The target is a bacterial ASCH domain-containing protein.

Target sequence: MKALSIKQPWATLIANGIKTLEVRSWKVNYRGPLVIVSSKQPNRIALEEHGLENAPNGVTIALVDLFNVREGRRQDKKAALVDPTGKYVWEMRMIQKLPAVPVKGRLGFYDLPVGVARKCGLTSGA

Starting minibinder sequence: FSDAEVLAMSPSELLRRLRRRVRRDAARGLLDEAEDFANRQAQLIQQPPEHAAVYEALQEAVDSL

Predicted complex (target, then binder):
Amino acid sequence: MKALSIKQPWATLIANGIKTLEVRSWKVNYRGPLVIVSSKQPNRIALEEHGLENAPNGVTIALVDLFNVREGRRQDKKAALVDPTGKYVWEMRMIQKLPAVPVKGRLGFYDLPVGVARKCGLTSGA
Amino acid sequence: FSDAEVLAMSPSELLRRLRRRVRRDAARGLLDEAEDFANRQAQLIQQPPEHAAVYEALQEAVDSL
Repeated sequence: MKALSIKQPWATLIANGIKTLEVRSWKVNYRGPLVIVSSKQPNRIALEEHGLENAPNGVTIALVDLFNVREGRRQDKKAALVDPTGKYVWEMRMIQKLPAVPVKGRLGFYDLPVGVARKCGLTSGA
Repeated sequence: FSDAEVLAMSPSELLRRLRRRVRRDAARGLLDEAEDFANRQAQLIQQPPEHAAVYEALQEAVDSL
């Protein structure tokens, strides 16, 4: 199961369906299921602005479908909640919210530890 | 660094250069830039098994910011 670490409040705003575009200076070819993990360090100003001061850090947040990555445009600001001009936008569709399972976030686009995925109910028992 | 340069370096030399750049940017107060740089490099090095130690060490460098 692939995972990406995202700072709060952006991780929770994705889980709530308010933010549908993640903004990064880098891209991937992967499309499909993606676990959003909240980073250890949040964006503190944005936490206050969105009233999400208690959003959890360092835990699993949501399962999304990453269905596209493209160049960001100024008109994407509403869906991304920041102006993504000059960067990439990762288009995401909510699948389900996850229980908050502690996990150390990793750099880049990584594989979620099997134990964490199991605690989230993401490993299928055949 | 270009993708080709990153993939051609020995793991130890690559680690030294990546760690130095992360620390330099952080010392200049550019924490978001240091993290973005590290994330971009991690995307290149996370799959090849010969880079596994470099990836882990880069992760440690960012965690210490």

Every structure and outcome described here comes from a model's prediction, and none has been measured in an experiment.

Round 1 tests P48V. The binder's P48 lies in the loop between helices 3 and 4 and has no lasting contact with the target. Against the target, P48V makes for a binder of about the same predicted strength. V48 also stays clear of the interface, so exchanging the rigid proline for a branched side chain seems to matter little here. The starting design remains the parent sequence.

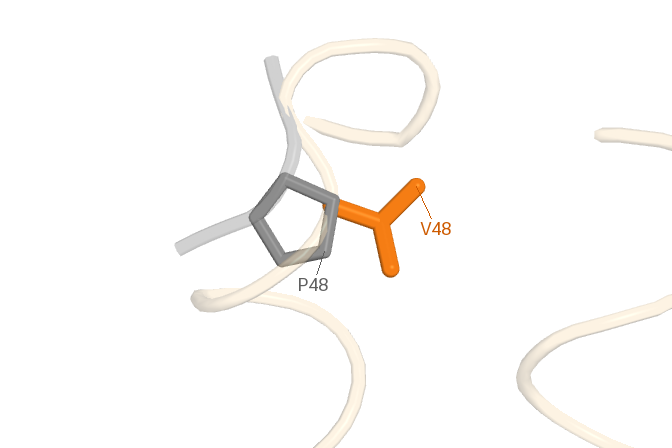
P48V, with the old binder laid onto the new pose; close-ups show the old side chain in gray, the new one in orange and target residues in blue, though none is near enough to appear here. Only one of the repeated predictions is pictured each time, with dashes for its possible hydrogen bonds; only those that persist from model to model count as bonds in the text.

Round 2 tests R40G in helix 3, where the binder's arginine rests against the target's W26. The variant is predicted to bind far more strongly than the parent sequence. G40 only grazes W26, but its neighbors gain contacts: the binder's D36 now lies against target R24 and hydrogen-bonds to W26, and the binder's Q43 reaches target V28. A salt bridge between binder D63 and target K104 is lost.

Glycine usually destabilizes a helix, so the likely benefit is the room it leaves. Removing a long, positive side chain may let helix 3 settle more closely against a target surface that carries positive charge of its own. R40G is carried forward into the parent sequence.

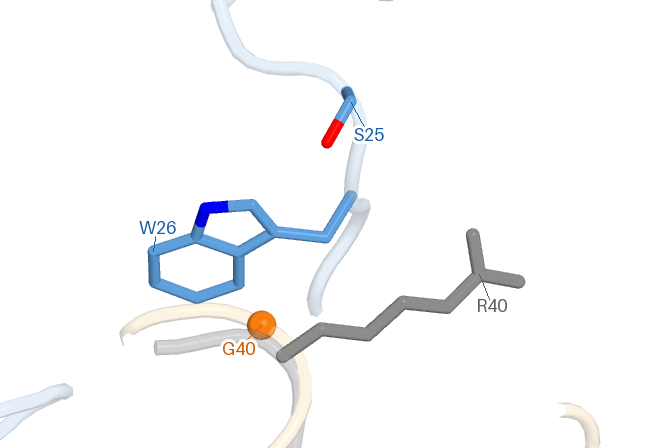
R40G with target residues S25 and W26.

Round 3 tests Q46M. Farther along helix 3, the binder's Q46 hydrogen-bonds to the backbone of target F109. Q46M makes predicted binding much weaker. M46 only brushes target L107 and F109, and the hydrogen bond is gone. Methionine is about as long as glutamine but lacks its amide, which suggests that this position needs a polar partner for the target's backbone, even with hydrophobic residues nearby. The mutation is dropped.

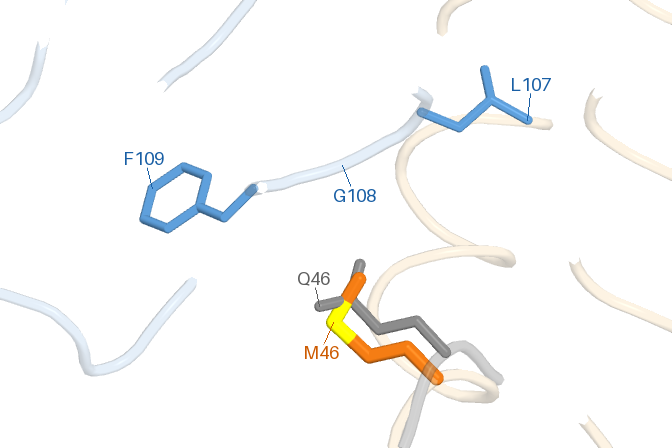
Q46M with target residues L107, G108 and F109.

Round 4 tests H51N, near the start of helix 4, where the binder's histidine does not engage the target. Carrying H51N, the design is predicted to be a weaker binder than the parent sequence. N51 does not engage the target either, so the contacts offer no explanation. An effect on the binder's own fold is possible, and H51 is kept.

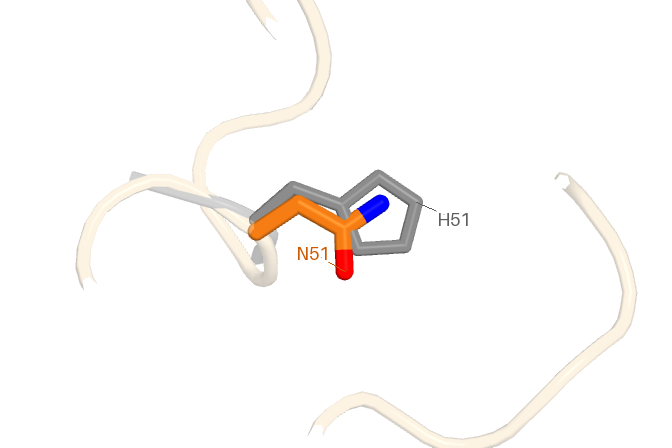
H51N, with no target residue close enough to be drawn.

Round 5 tests E50R, next door in helix 4. The binder's E50 has no persistent partner on the target. E50R makes for a binder whose predicted strength is essentially unchanged. R50 finds no partner either, and the charge reversal is probably tolerated because it lies outside the interface. The parent sequence stays as it is.

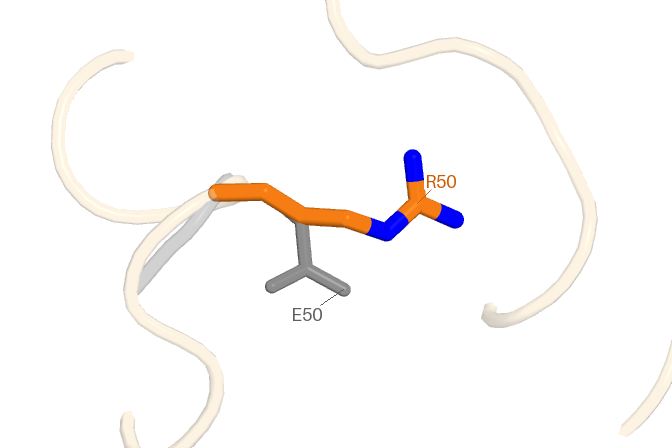
E50R, with no target residue within drawing range.

Round 6 tests F1L. The binder's F1 sits in the loop at its N-terminus, out of regular contact with the target. When binding is modelled, the F1L variant binds more strongly than the parent sequence. L1 is also off the interface, so no direct interaction accounts for the gain, and it says little about what the target's surface prefers. F1L joins R40G in the parent sequence.

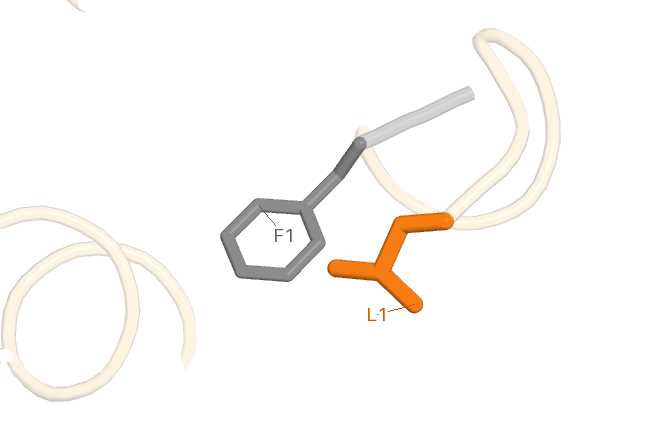
F1L, with no target residue near enough to show.

Round 7 tests Y55S. From helix 4, the binder's Y55 hydrogen-bonds to the backbone of target L107. Y55S makes computed binding far weaker. S55 loses touch with the target, and the salt bridge from the neighboring binder residue E56 to target R106 disappears too. Serine keeps a hydroxyl, but probably holds it too close to the helix to span the gap that tyrosine crosses. Y55 stays.

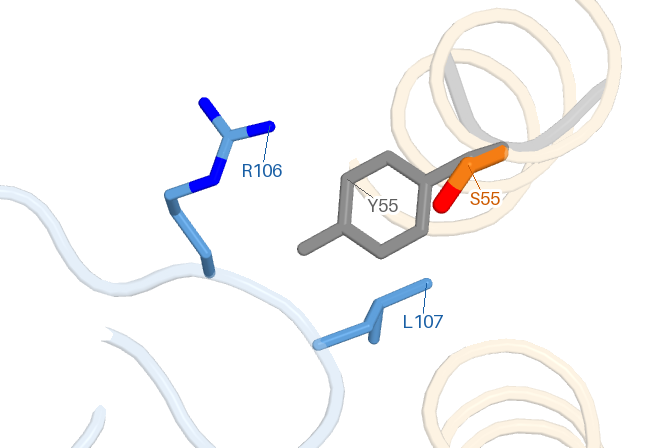
Y55S with target residues R106 and L107.

Round 8 tests A42I in helix 3. The small side chain of the binder's A42 sits against target L107. Carrying A42I, the design is expected to be a much weaker binder than the parent sequence. The prediction no longer settles on a reliable bound arrangement, so no new contacts can be described. A plausible reason is that alanine already fills the available space, and the bulkier, beta-branched isoleucine pushes the surfaces apart. The mutation is not kept.

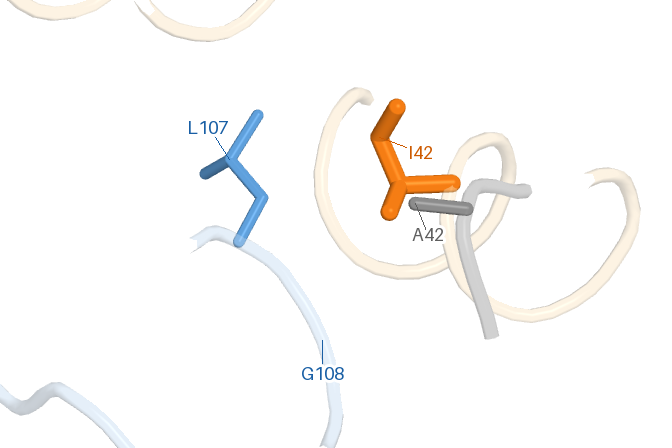
A42I with target residues L107 and G108.

Round 9 tests D36A. The binder's D36, in helix 3, lies against target R24 and S25 and hydrogen-bonds to the backbone and side chain of S25 as well as to W26. Against the target, D36A makes for a far worse binder in the prediction. The variant cannot be placed on the target with any certainty. Alanine has neither hydrogen-bond acceptors nor a negative charge to complement R24, so the mutation probably removes an anchor for the whole helix. D36 is retained.

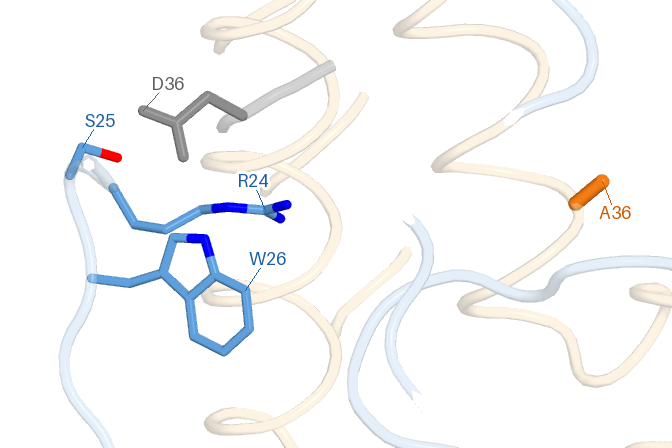
D36A, with the variant laid onto the earlier design's pose, beside target residues R24, S25 and W26.

Round 10 tests N39K. In the middle of helix 3, the binder's N39 touches target W26 and L107 and hydrogen-bonds to the backbone of G108. The variant is predicted to bind much less strongly than the parent sequence. K39 still touches W26 and L107, but it loses the bond to G108 and brings a positive charge close to target R24. Target L107 also trades its contact with binder A38 for one with binder Y55. Charge repulsion and the missing hydrogen bond are the likely costs, and the parent sequence keeps N39.

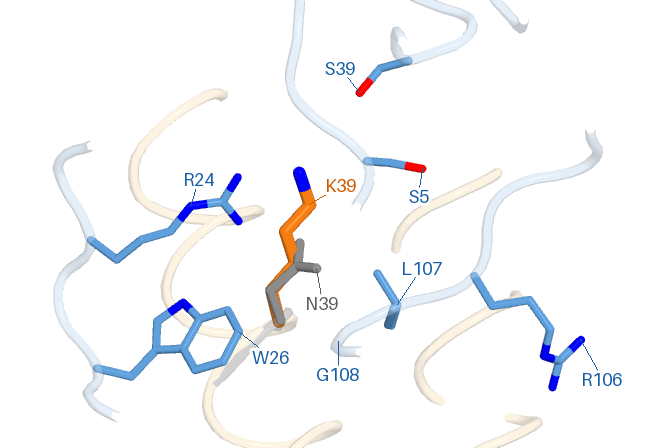
N39K with nearby target residues, including R24, W26, L107 and G108.

Round 11 tests Q43Y, one helical turn along. The binder's Q43 nestles against target W26, V28 and F109 and hydrogen-bonds to the F109 backbone. Q43Y makes predicted binding much weaker. Y43 contacts the same side chains but forms no such bond. Binder Y55 gains contact with target L107 and the salt bridge from binder D63 to target K104 returns, yet these do not make up the loss. An aromatic ring might seem well suited to this hydrophobic patch, but glutamine's ability to pair with the backbone appears to matter more. Q43 stays.

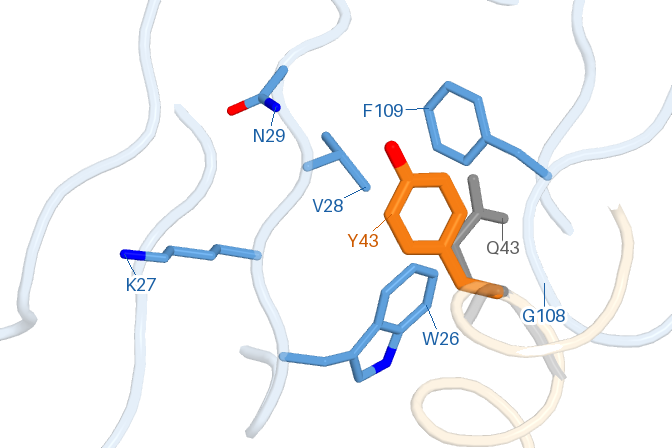
Q43Y with nearby target residues, including W26, V28 and F109.

Round 12 tests F37T in helix 3, where the binder's phenylalanine makes only glancing contact with target S25. Carrying F37T, the design is expected to bind far more weakly than the parent sequence. T37 skims S25 in much the same way, so the interface contacts do not explain the drop. The large ring may support the binder's own fold, and threonine is also a poor helix former. The mutation is discarded.

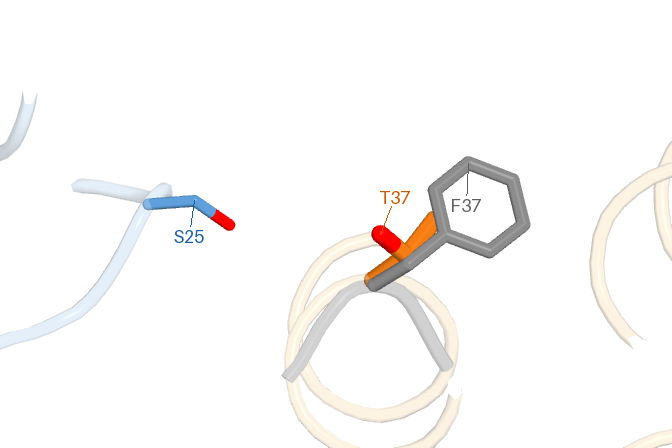
F37T with target residue S25.

Round 13 tests Y55L, returning to the binder tyrosine that hydrogen-bonds to the backbone of target L107. Y55L makes for a much poorer predicted binder. Like serine, leucine keeps no hold on the target, and the salt bridge between binder E56 and target R106 is again lost. Since neither a small hydroxyl-bearing residue nor a hydrophobic one can stand in, the position probably needs tyrosine's reach and polar tip together. The parent sequence is unchanged.

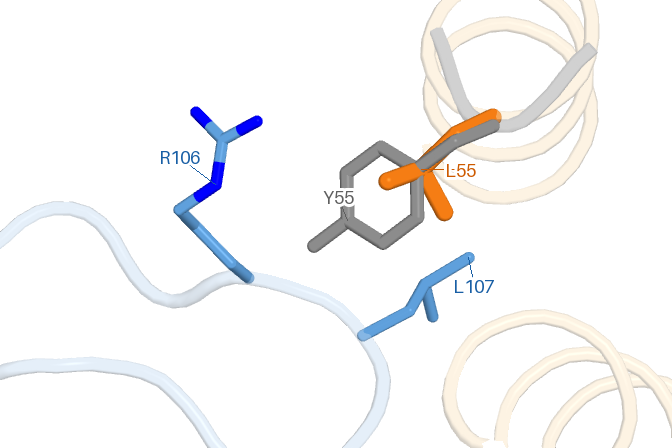
Y55L with target residues R106 and L107.

Round 14 tests N39R, at the binder asparagine that touches target W26 and L107 and bonds to the G108 backbone. In the model, the variant binds far less strongly than the parent sequence. R39 keeps the contacts with W26 and L107 and hydrogen-bonds to the backbone of target R106 in place of G108. As with lysine, a positive charge ends up near target R24, and L107 swaps binder A38 for Y55. The shared result suggests that a long cation suits this site poorly, even when it finds a hydrogen bond of its own. N39 is kept.

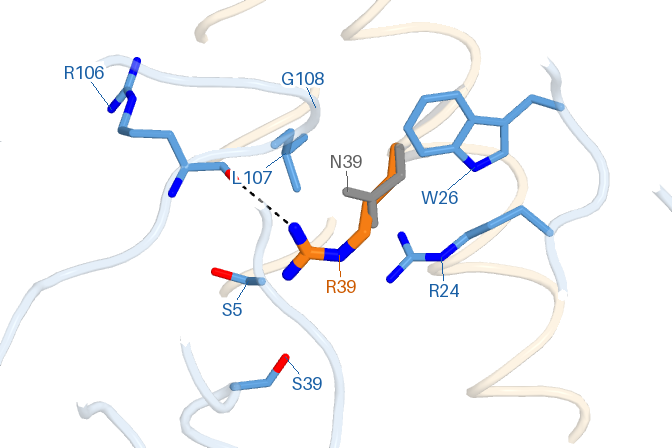
N39R with nearby target residues, including R24, W26, R106, L107 and G108.

Round 15 tests L58Y in helix 4. The binder's L58 is one of the nonpolar residues that surround target L107. L58Y makes computed binding much weaker. Y58 has only marginal contact with L107, which also loses binder A38 while gaining Y55. The larger, flatter tyrosine probably distorts a pocket that leucine lines snugly. The mutation is dropped.

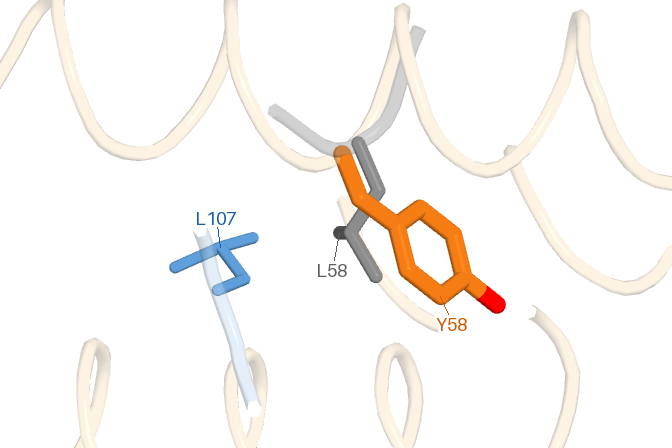
L58Y with target residue L107.

Round 16 tests D36T, at the binder aspartate that sits against target R24 and hydrogen-bonds to S25 and W26. Carrying D36T, the design is predicted to be a far weaker binder than the parent sequence. As with alanine, no dependable bound structure emerges. Threonine can form hydrogen bonds, so polarity alone seems insufficient, and the site probably depends on the carboxylate's shape and charge. D36 stays.

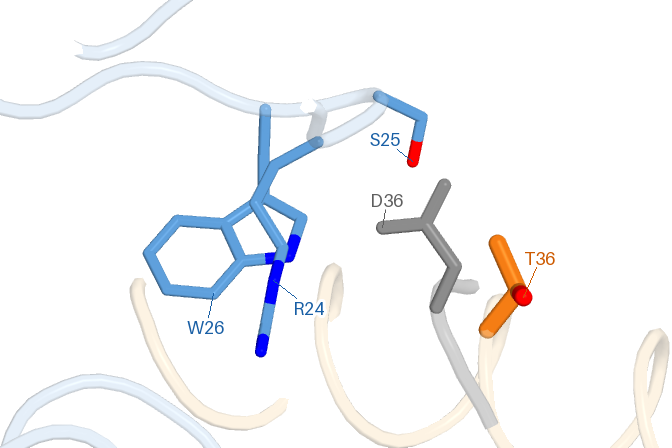
D36T with target residues R24, S25 and W26.

Round 17 tests E35G in helix 3, where the binder's glutamate forms a salt bridge with target K7. Against the target, E35G makes for a worse predicted binder. G35 no longer reaches the target, although binder Y55 gains contact with target L107. Losing the charge pair is the likely cost, perhaps along with some helix stability. Unlike at position 40, glycine here gives up a salt bridge with no sign of relieving any crowding. E35 is retained.

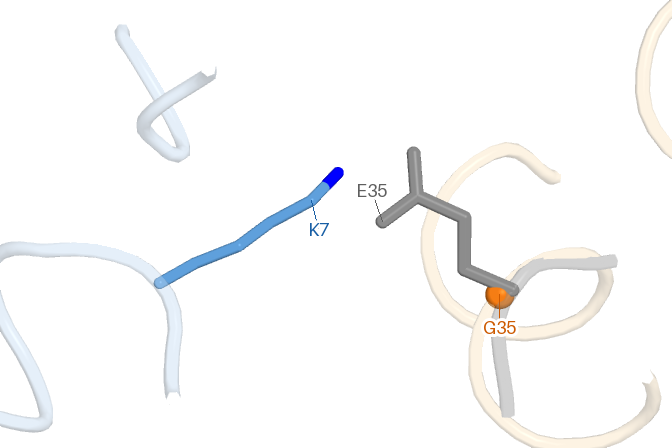
E35G with target residue K7.

The best design overall is the starting sequence with F1L+R40G. It is predicted to bind far more strongly than the starting design, and its interface is modelled with confidence.

Final sequence: LSDAEVLAMSPSELLRRLRRRVRRDAARGLLDEAEDFANGQAQLIQQPPEHAAVYEALQEAVDSL

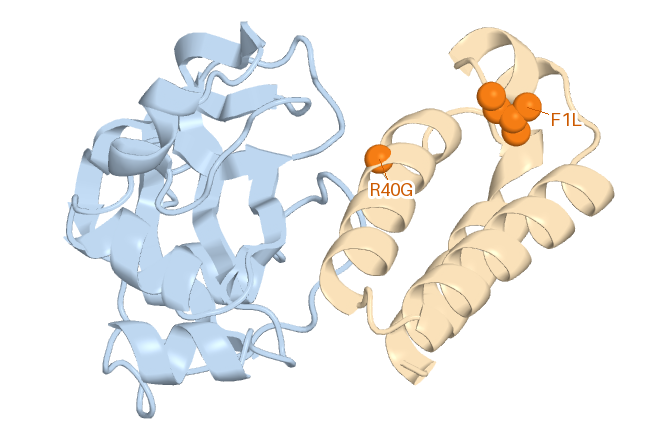
The whole final complex, with the target in pale blue, the binder in pale orange and the residues changed from the start as orange spheres.

For this target, the predictions favor a binder that encloses L107 with closely fitting nonpolar side chains. Binder A38, A42, L58 and V62 do this, helped by N39 and Q59, and the larger residues tried at 42 and 58 are strongly disfavored. Around that center, the target's loop backbone calls for polar groups with the right reach: binder N39 for G108, Q43 and Q46 for F109, and Y55 and Q59 for L107. Every replacement tried at 39, 43, 46 or 55 gives up the original hydrogen bond and much of the predicted affinity.

The predictions also favor acidic residues facing the target's basic ones. Aspartate at binder position 36 appears essential beside target R24, S25 and W26, while binder D32 and E35 pair with target K7, and E56 with R106. Positive charge at binder position 39 is best avoided, and at 40, beside target W26, glycine is much preferred to arginine. Among positions with little or no target contact, 48 and 50 tolerate the changes tried, while L1, F37 and H51 are favored for reasons the interface does not reveal.